Mutating a minibinder against a plant pyridoxal kinase

The starting design, an 80-residue minibinder, lay along an exposed strand edge of its target, a sequence from a flowering-plant pyridoxal kinase.

Target: MVVITSVHIEDNLLLIGSHQKEKGQPPEQFRIVIPKIPAYFTGTGDLTTALLLGWSNKYPDNLDRASELAVSSLQALLYRTVNDYKTVGFDPQSSSLEIRLIQSRDDICNPQVNYKAEKYN

Starting binder: NSARYLIVVDSDGKVRVNELGGNPVVVDPKEEIENMIDFLRKILDELGEDSEELRRIIRNLERILDELDDGEVVFSAVFV

Backbone model:
């Protein structure tokens, strides 16, 4: 399974995935549009990888579903982080934000899936 | 060969190779990387503008393919 976690294509930020389920079969390929949050974060690359690993182990044959869940978990965490900084009057674009991993545990484990994969095959 | 892999390319273009648990699969991880390279090239051909980010990702994936051709043992390592 191969996932590009975020890449800028035209005016969009996309997750791109490809999963060959069986030898000799064409891969299932998809993309997910990811909303860009106007803030700077640290440690999101490792976190995104961990979310993809966790959901892919739970859904080993559905990379598209695992990716939808991973993106949804990540976005929920990032929005909570931004909102926490704004509540104390901090400008989320003035420096890298420290993500609120512990406070976001429920959103990570039980995300509302708001970002759907668009299939190519 | 028998291990399941999740290959992740992050926003910096850094490639991570992660072994998954569960039953072994017969799908070749080299073929999966080739499938993604082909997919990214199709996306580049469909773009009206050039993308250095996509070309960098393709080059990084091609480098991993070259390492796999040298030996299967290298694929189990993290390419961070």
């Amino acid at each position: 399974m191969v996932v590009i976690t975020s890449v800028h294509i035209e005016d969009n930020l996309l997750l791109i995935g490809s999963h060959q389920k069986e030898k000799g079969q064409p891969p299932e390929q998809f993309r997910i549009v990811i909303p860009k949050i106007p803030a700077y974060f640290t440690g999101t690359g490792d976190l995104t990888t961990a979310l993809l690993l966790g959901w892919s182990n739970k859904y080993p044959d559905n990379l598209d579903r695992a990716s939808e869940l991973a993106v949804s978990s990540l976005q929920a965490l990032l929005y909570r982080t931004v909102n926490d900084y704004k509540t104390v009057g901090f400008d989320p674009q003035s420096s890298s934000l420290e993500i609120r991993l512990i406070q976001s545990r429920d959103d990570i484990c039980n995300p509302q899936v708001n970002y759907k994969a668009e299939k190519y095959n | 060969n028998s291990a399941r892999y999740l290959i992740v390319v992050d926003s910096d273009g850094k490639v991570r190779v992660n072994e998954l648990g569960g039953n072994p699969v017969v799908v070749d991880p080299k073929e999966e990387i080739e499938n993604m390279i082909d997919f990214l090239r199709k996306i580049l051909d469909e773009l009206g503008e050039d993308s250095e980010e996509l070309r960098r990702i393709i080059r990084n994936l091609e480098r991993i393919l070259d390492e796999l051709d040298d030996g299967e043992v290298v694929f189990s390592a993290v390419f961070v």

The binder's first strand paired with the target's through backbone hydrogen bonds from Y5, I7 and V9 to target M1, V3 and T5. On one side, L6, V8, R16 and N18 met the target helix bearing D46, T49, L52 and L53. On the other, the binder's two helices covered target I4, V7, I9 and I16.

All structures and binding effects here are computed estimates that would need experiments to confirm. Each design was built on the reference, the best design up to that point. Residues are the binder's unless labelled as the target's.

The first design combined S11G, K30R and L40A. Loop residue S11 had grazed target T5 and S6, K30 had no steady partner, and L40 in the first helix had rested on target I4 and I16. Judged against the start, the mutations improved predicted binding, and this became the reference. G11 made a backbone hydrogen bond to target S6, R30 stayed unengaged, and A40 only brushed the isoleucines. Glycine's flexibility may have helped the loop settle, but no mutation was tested alone.

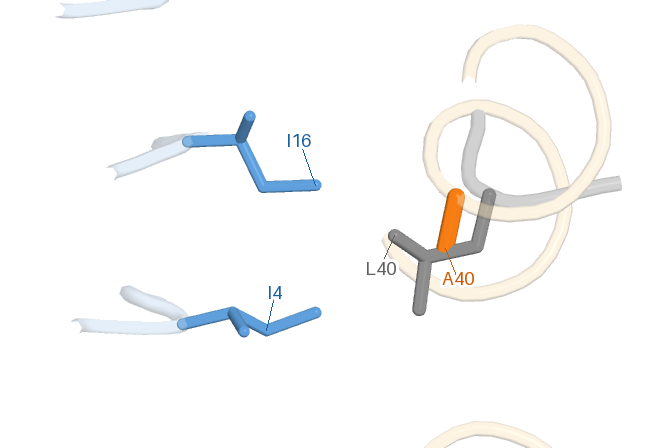
L40A beside target I4 and I16, with the old side chain gray, the new one orange and target residues blue. Only one of the repeated predictions is pictured each time, with dashes for its possible hydrogen bonds; the discussion ignores those that don't recur across predictions.

V26D changed a loop valine that had hardly reached target K23. Predicted binding rose, and the mutation was carried forward. D26 lay against that lysine, where a negative charge plausibly suited the positive side chain, although no salt bridge appeared.

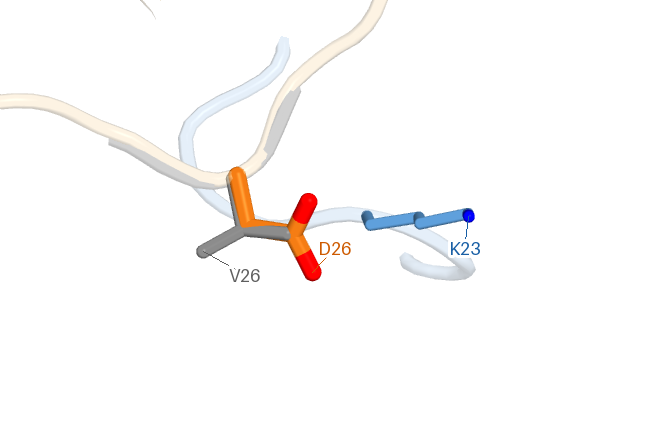
V26D with target K23.

Next came R16T, N35T and F39I. On the second strand, R16 had formed a salt bridge with target D46. In the first helix, N35 had touched target P27 and hydrogen-bonded through backbone with target Q29, while F39 had covered target I16, Q29, F30 and Y120. The modelled interaction lost much of its strength, and the reference stood. T16 lost the salt bridge, T35 the hydrogen bond, and I39 the contact with target F30. K14 picked up target D46, but perhaps could not replace the arginine.

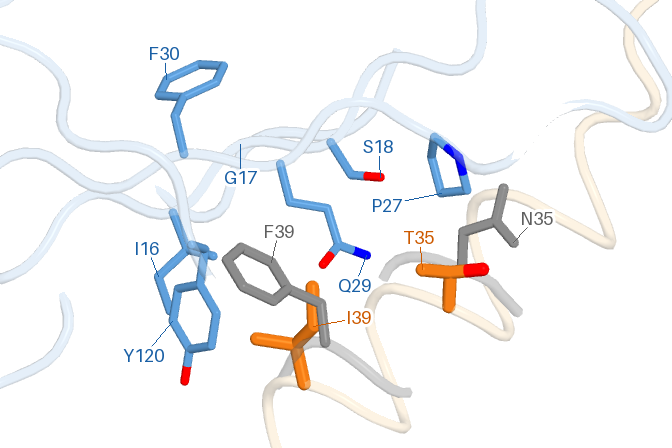
F39I and N35T with target I16, P27, Q29, F30 and Y120.

I7L, V9P, D26N and N35S altered both strand-pairing residues I7 and V9 and the contacts with target K23, P27 and Q29. Predicted binding was greatly diminished, and the design was dropped. L7 and S35 preserved their contacts, and N26 bonded to the backbone of target K23, but P9 lost its hydrogen bonds to target V3 and T5. Proline has no amide hydrogen to donate, so broken strand pairing was the likeliest cause.

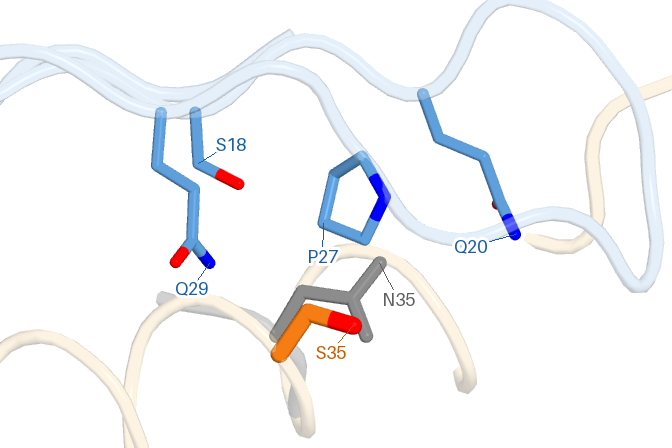
N35S with target S18, Q20, P27 and Q29.

Another design carried R4V, R16M, E19D and I33K. In the reference, R4 and R16 formed salt bridges with target D61 and D46, while E19 and I33 skimmed target L53 and V2. Computed binding fell steeply, leaving the reference in place. M16 still touched target T49, but both salt bridges were gone, and D19 and K33 found no steady partners. The uncharged replacements for the arginines probably suited these acidic sites poorly.

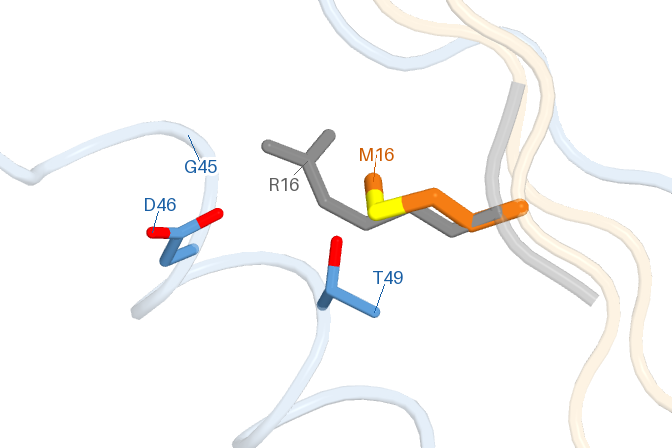
R16M with target G45, D46 and T49.

R4N, L6R, E19V and D26F replaced the partners of target D61 and K23, the marginal E19, and a leucine nestled among target M1, L52 and L53. The predicted interaction weakened sharply, and none was kept. R6 hydrogen-bonded to target S56 but left target L52, and the other new residues made no lasting contact. Putting a charge into a greasy patch may have compounded the lost salt bridge.

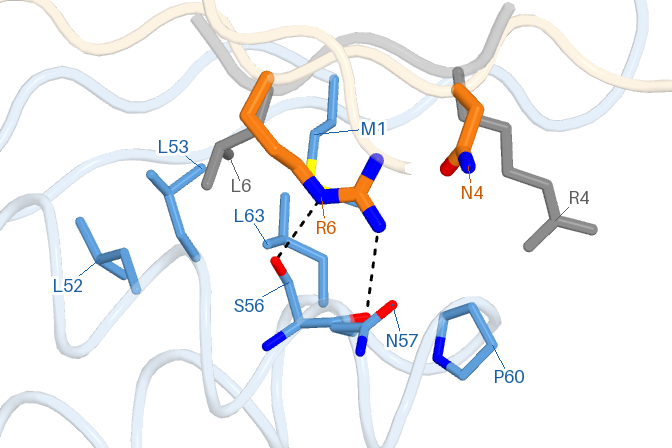
L6R and R4N with target M1, L52, L53, S56 and P60.

Y5V, D10N, E31I and N35V followed. Y5 had paired with target M1, D10 had grazed target T5 and S6, and E31 and N35 had hydrogen-bonded with target Q20 and Q29. The set lowered predicted binding and was discarded. V5 kept the pairing and N10 remained peripheral, but I31 and V35 lost their hydrogen bonds. Branched side chains like these also favor helices less, which may have contributed.

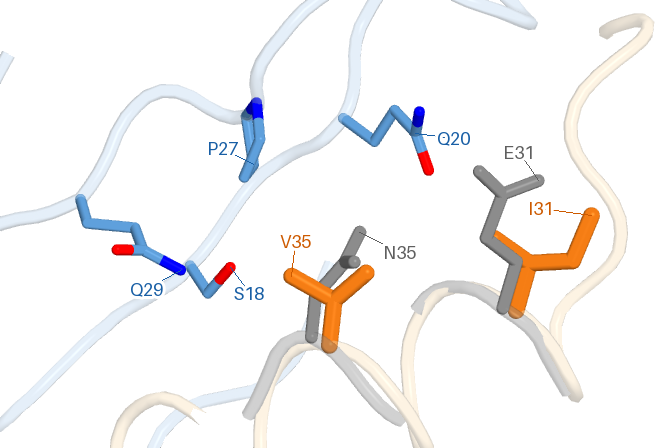
N35V and E31I with target Q20, P27 and Q29.

V78P changed a loop residue near the binder's C-terminus that had no steady target contact. Predicted binding was essentially flat, so the reference stayed. The proline made no contact either, which probably explains why it was tolerated.

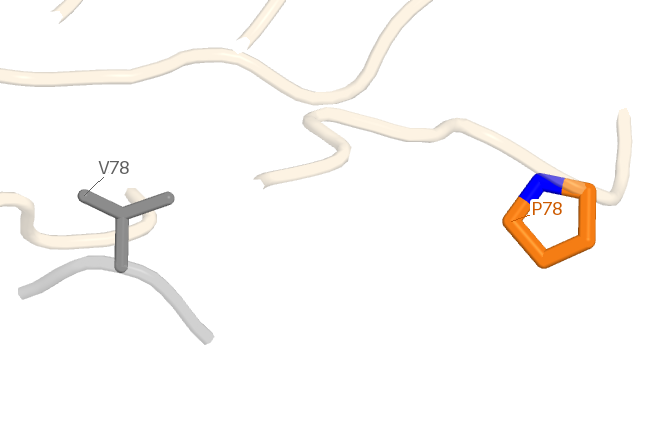
V78P, with the old binder laid onto the new pose and no target residue close enough to draw.

V8I, V9I, N18T and E53S came together. V8 had touched target T49 and L52, V9 target I4, and N18 target L53, while E53 in the second helix had hydrogen-bonded to target H8. The modelled interaction kept about the same strength, and the design was not adopted. The strand substitutions preserved their contacts, as expected of β-branched residues, which suit strands. S53 let go of the target, suggesting that the histidine contact was dispensable.

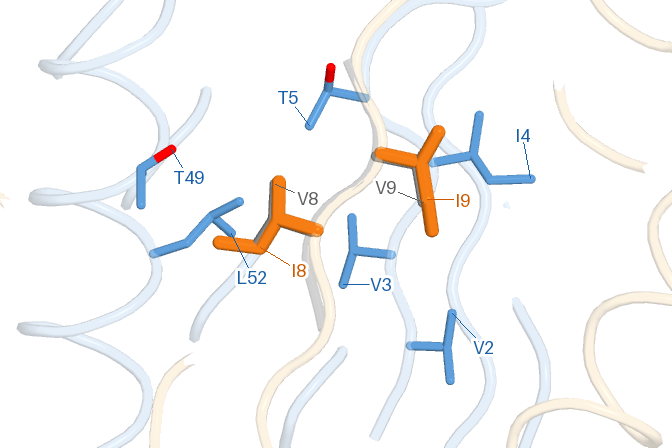
V9I and V8I with target V3, I4, T5, T49 and L52.

V27T, I33V and N35T changed a loop residue lying against target Q20 and E22, a faint contact with target V2, and the partner of target P27 and Q29. Predicted binding diminished, and the reference held. T27 shifted toward target K21, V33 lost touch, and T35 again lacked the hydrogen bond with target Q29. As that bond involved backbone, β-branching at 35 may have disturbed the local geometry.

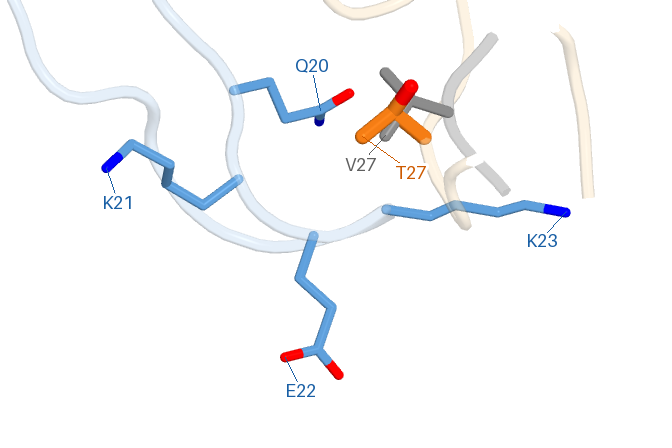
V27T with target Q20, K21, E22 and K23.

R4Y alone replaced the arginine paired with target D61. Computed binding went down, so R4 was retained. The tyrosine touched target M1, H19 and P60 and hydrogen-bonded to the latter two. These additions apparently did not repay the loss of the salt bridge and of D26's contact with target K23.

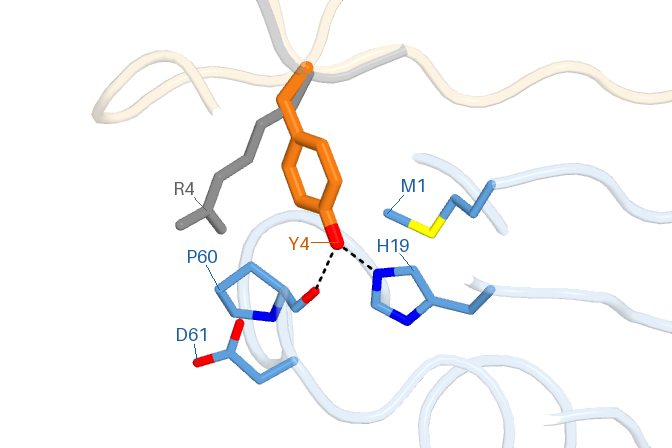
R4Y with target M1, H19, P60 and D61.

N35Y, F39I and L47F changed first-helix residues facing target P27 and Q29, the target patch from I16 to Y120, and target I9, respectively. The predicted interaction roughly held its strength, and the reference was unchanged. Y35 kept the hydrogen bond with target Q29 and F47 stayed on target I9, while I39 lost target I16 and F30. F39I was thus tolerable in this company, pointing toward R16T or N35T in the earlier steep drop.

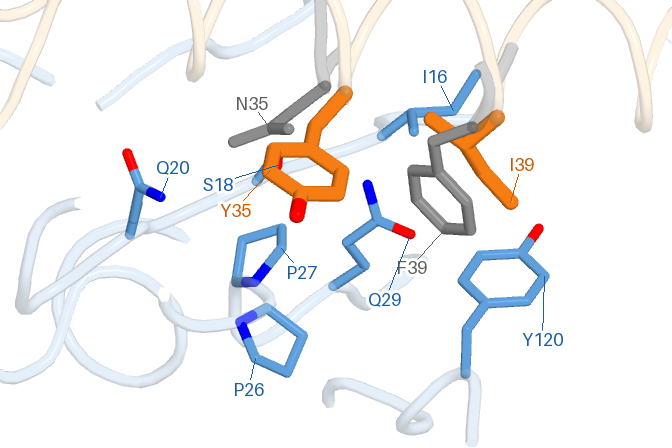
N35Y and F39I with target I16, P27, Q29 and Y120.

The next design combined N18L, E34R, E53D and I57Y. N18 had touched target L53, E34 nothing steadily, E53 target V7 and H8, and I57 in the second helix target I4. Predicted binding improved, and this became the reference. L18 spanned target T49 and L53, and Y57 spread across target I4, S6 and V7, hydrogen-bonding to the serine's backbone. D53 stayed with target H8, and R34 was unengaged. Broader coverage by the leucine and tyrosine was a plausible cause, though neither was isolated.

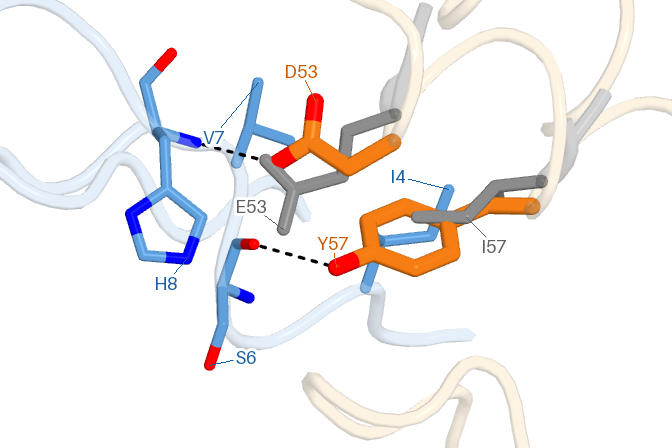
E53D and I57Y with target I4, S6, V7 and H8.

L18K, L20Q, E46M and L47N followed. L18 had covered target T49 and L53, L20 target M1 and S56, and L47 target I9, while E46 had paired with target R31 and Y120. Computed binding was about level, and nothing was carried forward. K18 kept the leucine's contacts, presumably through its hydrocarbon stem, and Q20 hydrogen-bonded to target S56. M46 disengaged and N47 nearly did, so these contacts were either minor or offset by gains elsewhere.

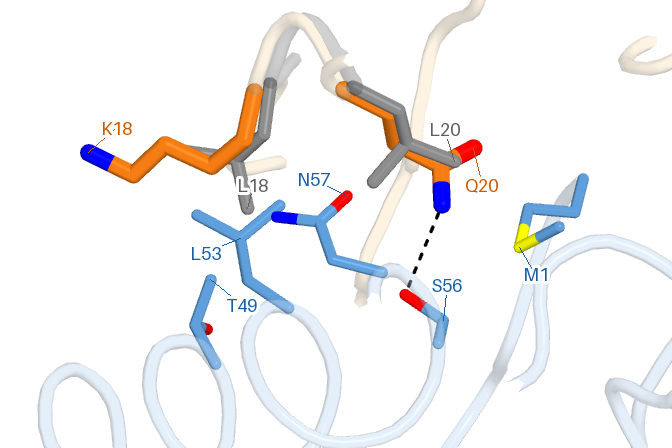
L20Q and L18K with target M1, T49, L53 and S56.

F39H, K42A and L61H changed the phenylalanine over target I16, Q29, F30 and Y120, and two residues grazing target Y120 and I4, respectively. The predicted interaction was far weaker, and the design was rejected. It could not be placed reliably on the target, so its contacts are unknown. Polar histidines may have disrupted the hydrophobic interface or the binder's own core.

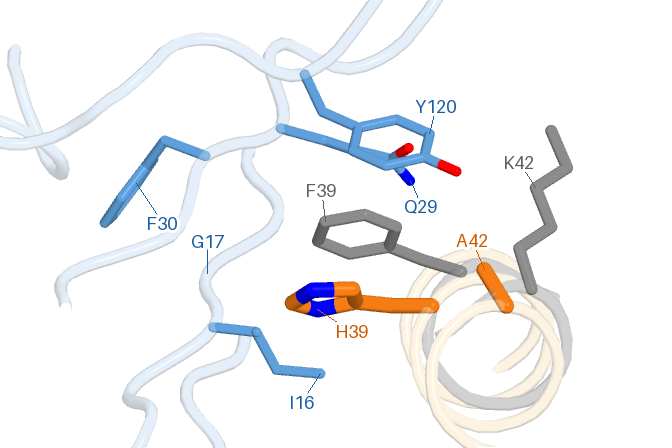
F39H and K42A, with the variant laid onto the earlier design's pose beside target I16, Q29, F30 and Y120.

R4Y, V9K, E19F and E32L altered the salt bridge to target D61, the strand residue against target I4, a slight contact with target L53, and hydrogen bonds to the backbone of target M1 and Q20. Predicted binding was greatly reduced, and the reference remained. The modelled position was too uncertain to read contacts from. R4Y alone had cost less on an earlier reference, so a buried lysine or the lost glutamate bonds may have added to the damage.

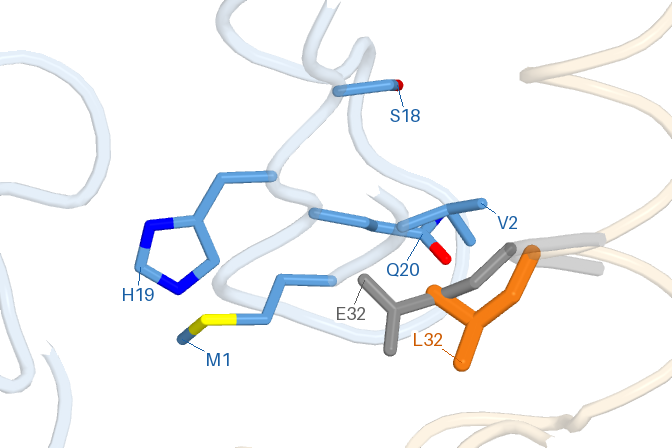
E32L with target M1, V2, H19 and Q20.

E31Y, I33V, I43V and E46K changed first-helix residues that had touched target Q20, V2, I16 and R31, respectively, with I43 and E46 also reaching target Y120. Computed binding hardly moved, and the design was set aside. Y31 and V33 made only glancing contacts, V43 kept target I16, and K46 lost the salt bridge but still hydrogen-bonded to target Y120. The bonds to target Q20 and R31 from these positions therefore seemed expendable.

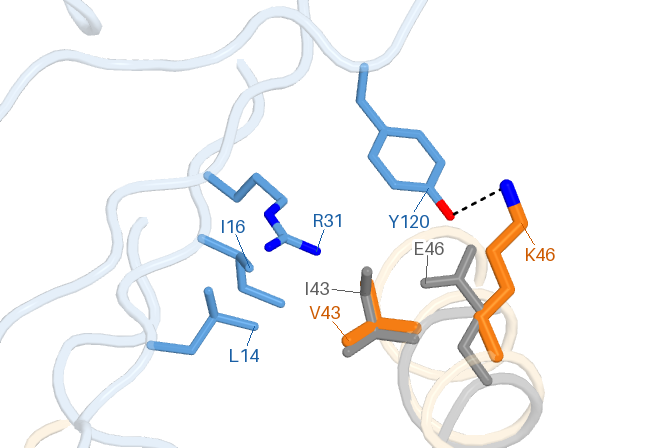
I43V and E46K with target L14, I16, R31 and Y120.

D53E restored the original glutamate in place of the aspartate against target H8. The modelled interaction kept about the same strength, so D53 stayed. E53 regained target V7 and another hydrogen bond to the histidine, while Y57 lost some contact with target S6. This suggested that E53D had contributed little to the earlier gain.

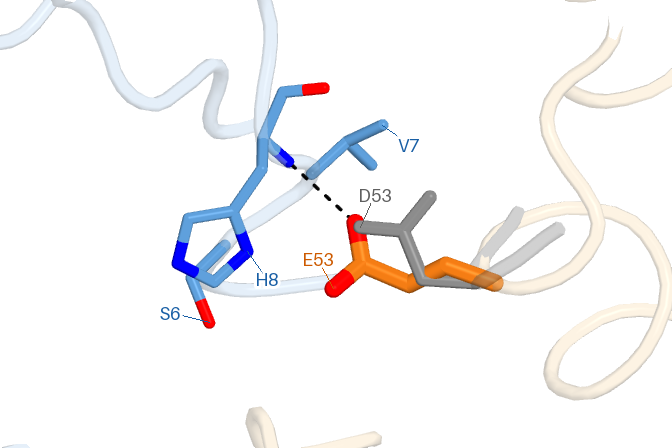
D53E with target S6, V7 and H8.

The best design overall carried S11G, N18L, V26D, K30R, E34R, L40A, E53D and I57Y. It was predicted to bind far better than the start, with a confidently modelled interface.

Final binder: NSARYLIVVDGDGKVRVLELGGNPVDVDPREEIRNMIDFARKILDELGEDSEDLRRYIRNLERILDELDDGEVVFSAVFV

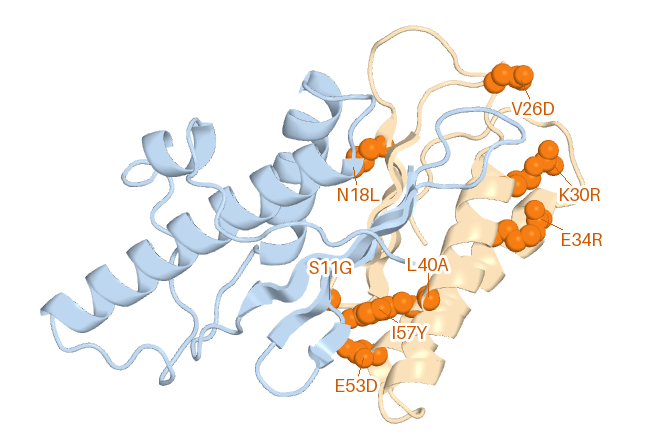
The final complex, with the target pale blue, the binder pale orange and side chains differing from the start as orange spheres.

For this target, the predictions favor intact strand pairing at binder positions 5, 7 and 9, with valine or isoleucine at 8 and 9. They favor hydrophobic side chains at 6, 36 and 39, over target L52, L53, I4 and I16, and possibly broader coverage from leucine at 18 and tyrosine at 57. They also favor arginines at 4 and 16 facing target D61 and D46, and aspartate at 26 beside target K23. Of these preferences, only those at 4 and 26 rest on single mutations. Positions 46, 53 and 78 appeared permissive. The predictions argue against removing either arginine, proline or lysine at 9, arginine at 6, histidines at 39 and 61 together, and β-branched residues at 35.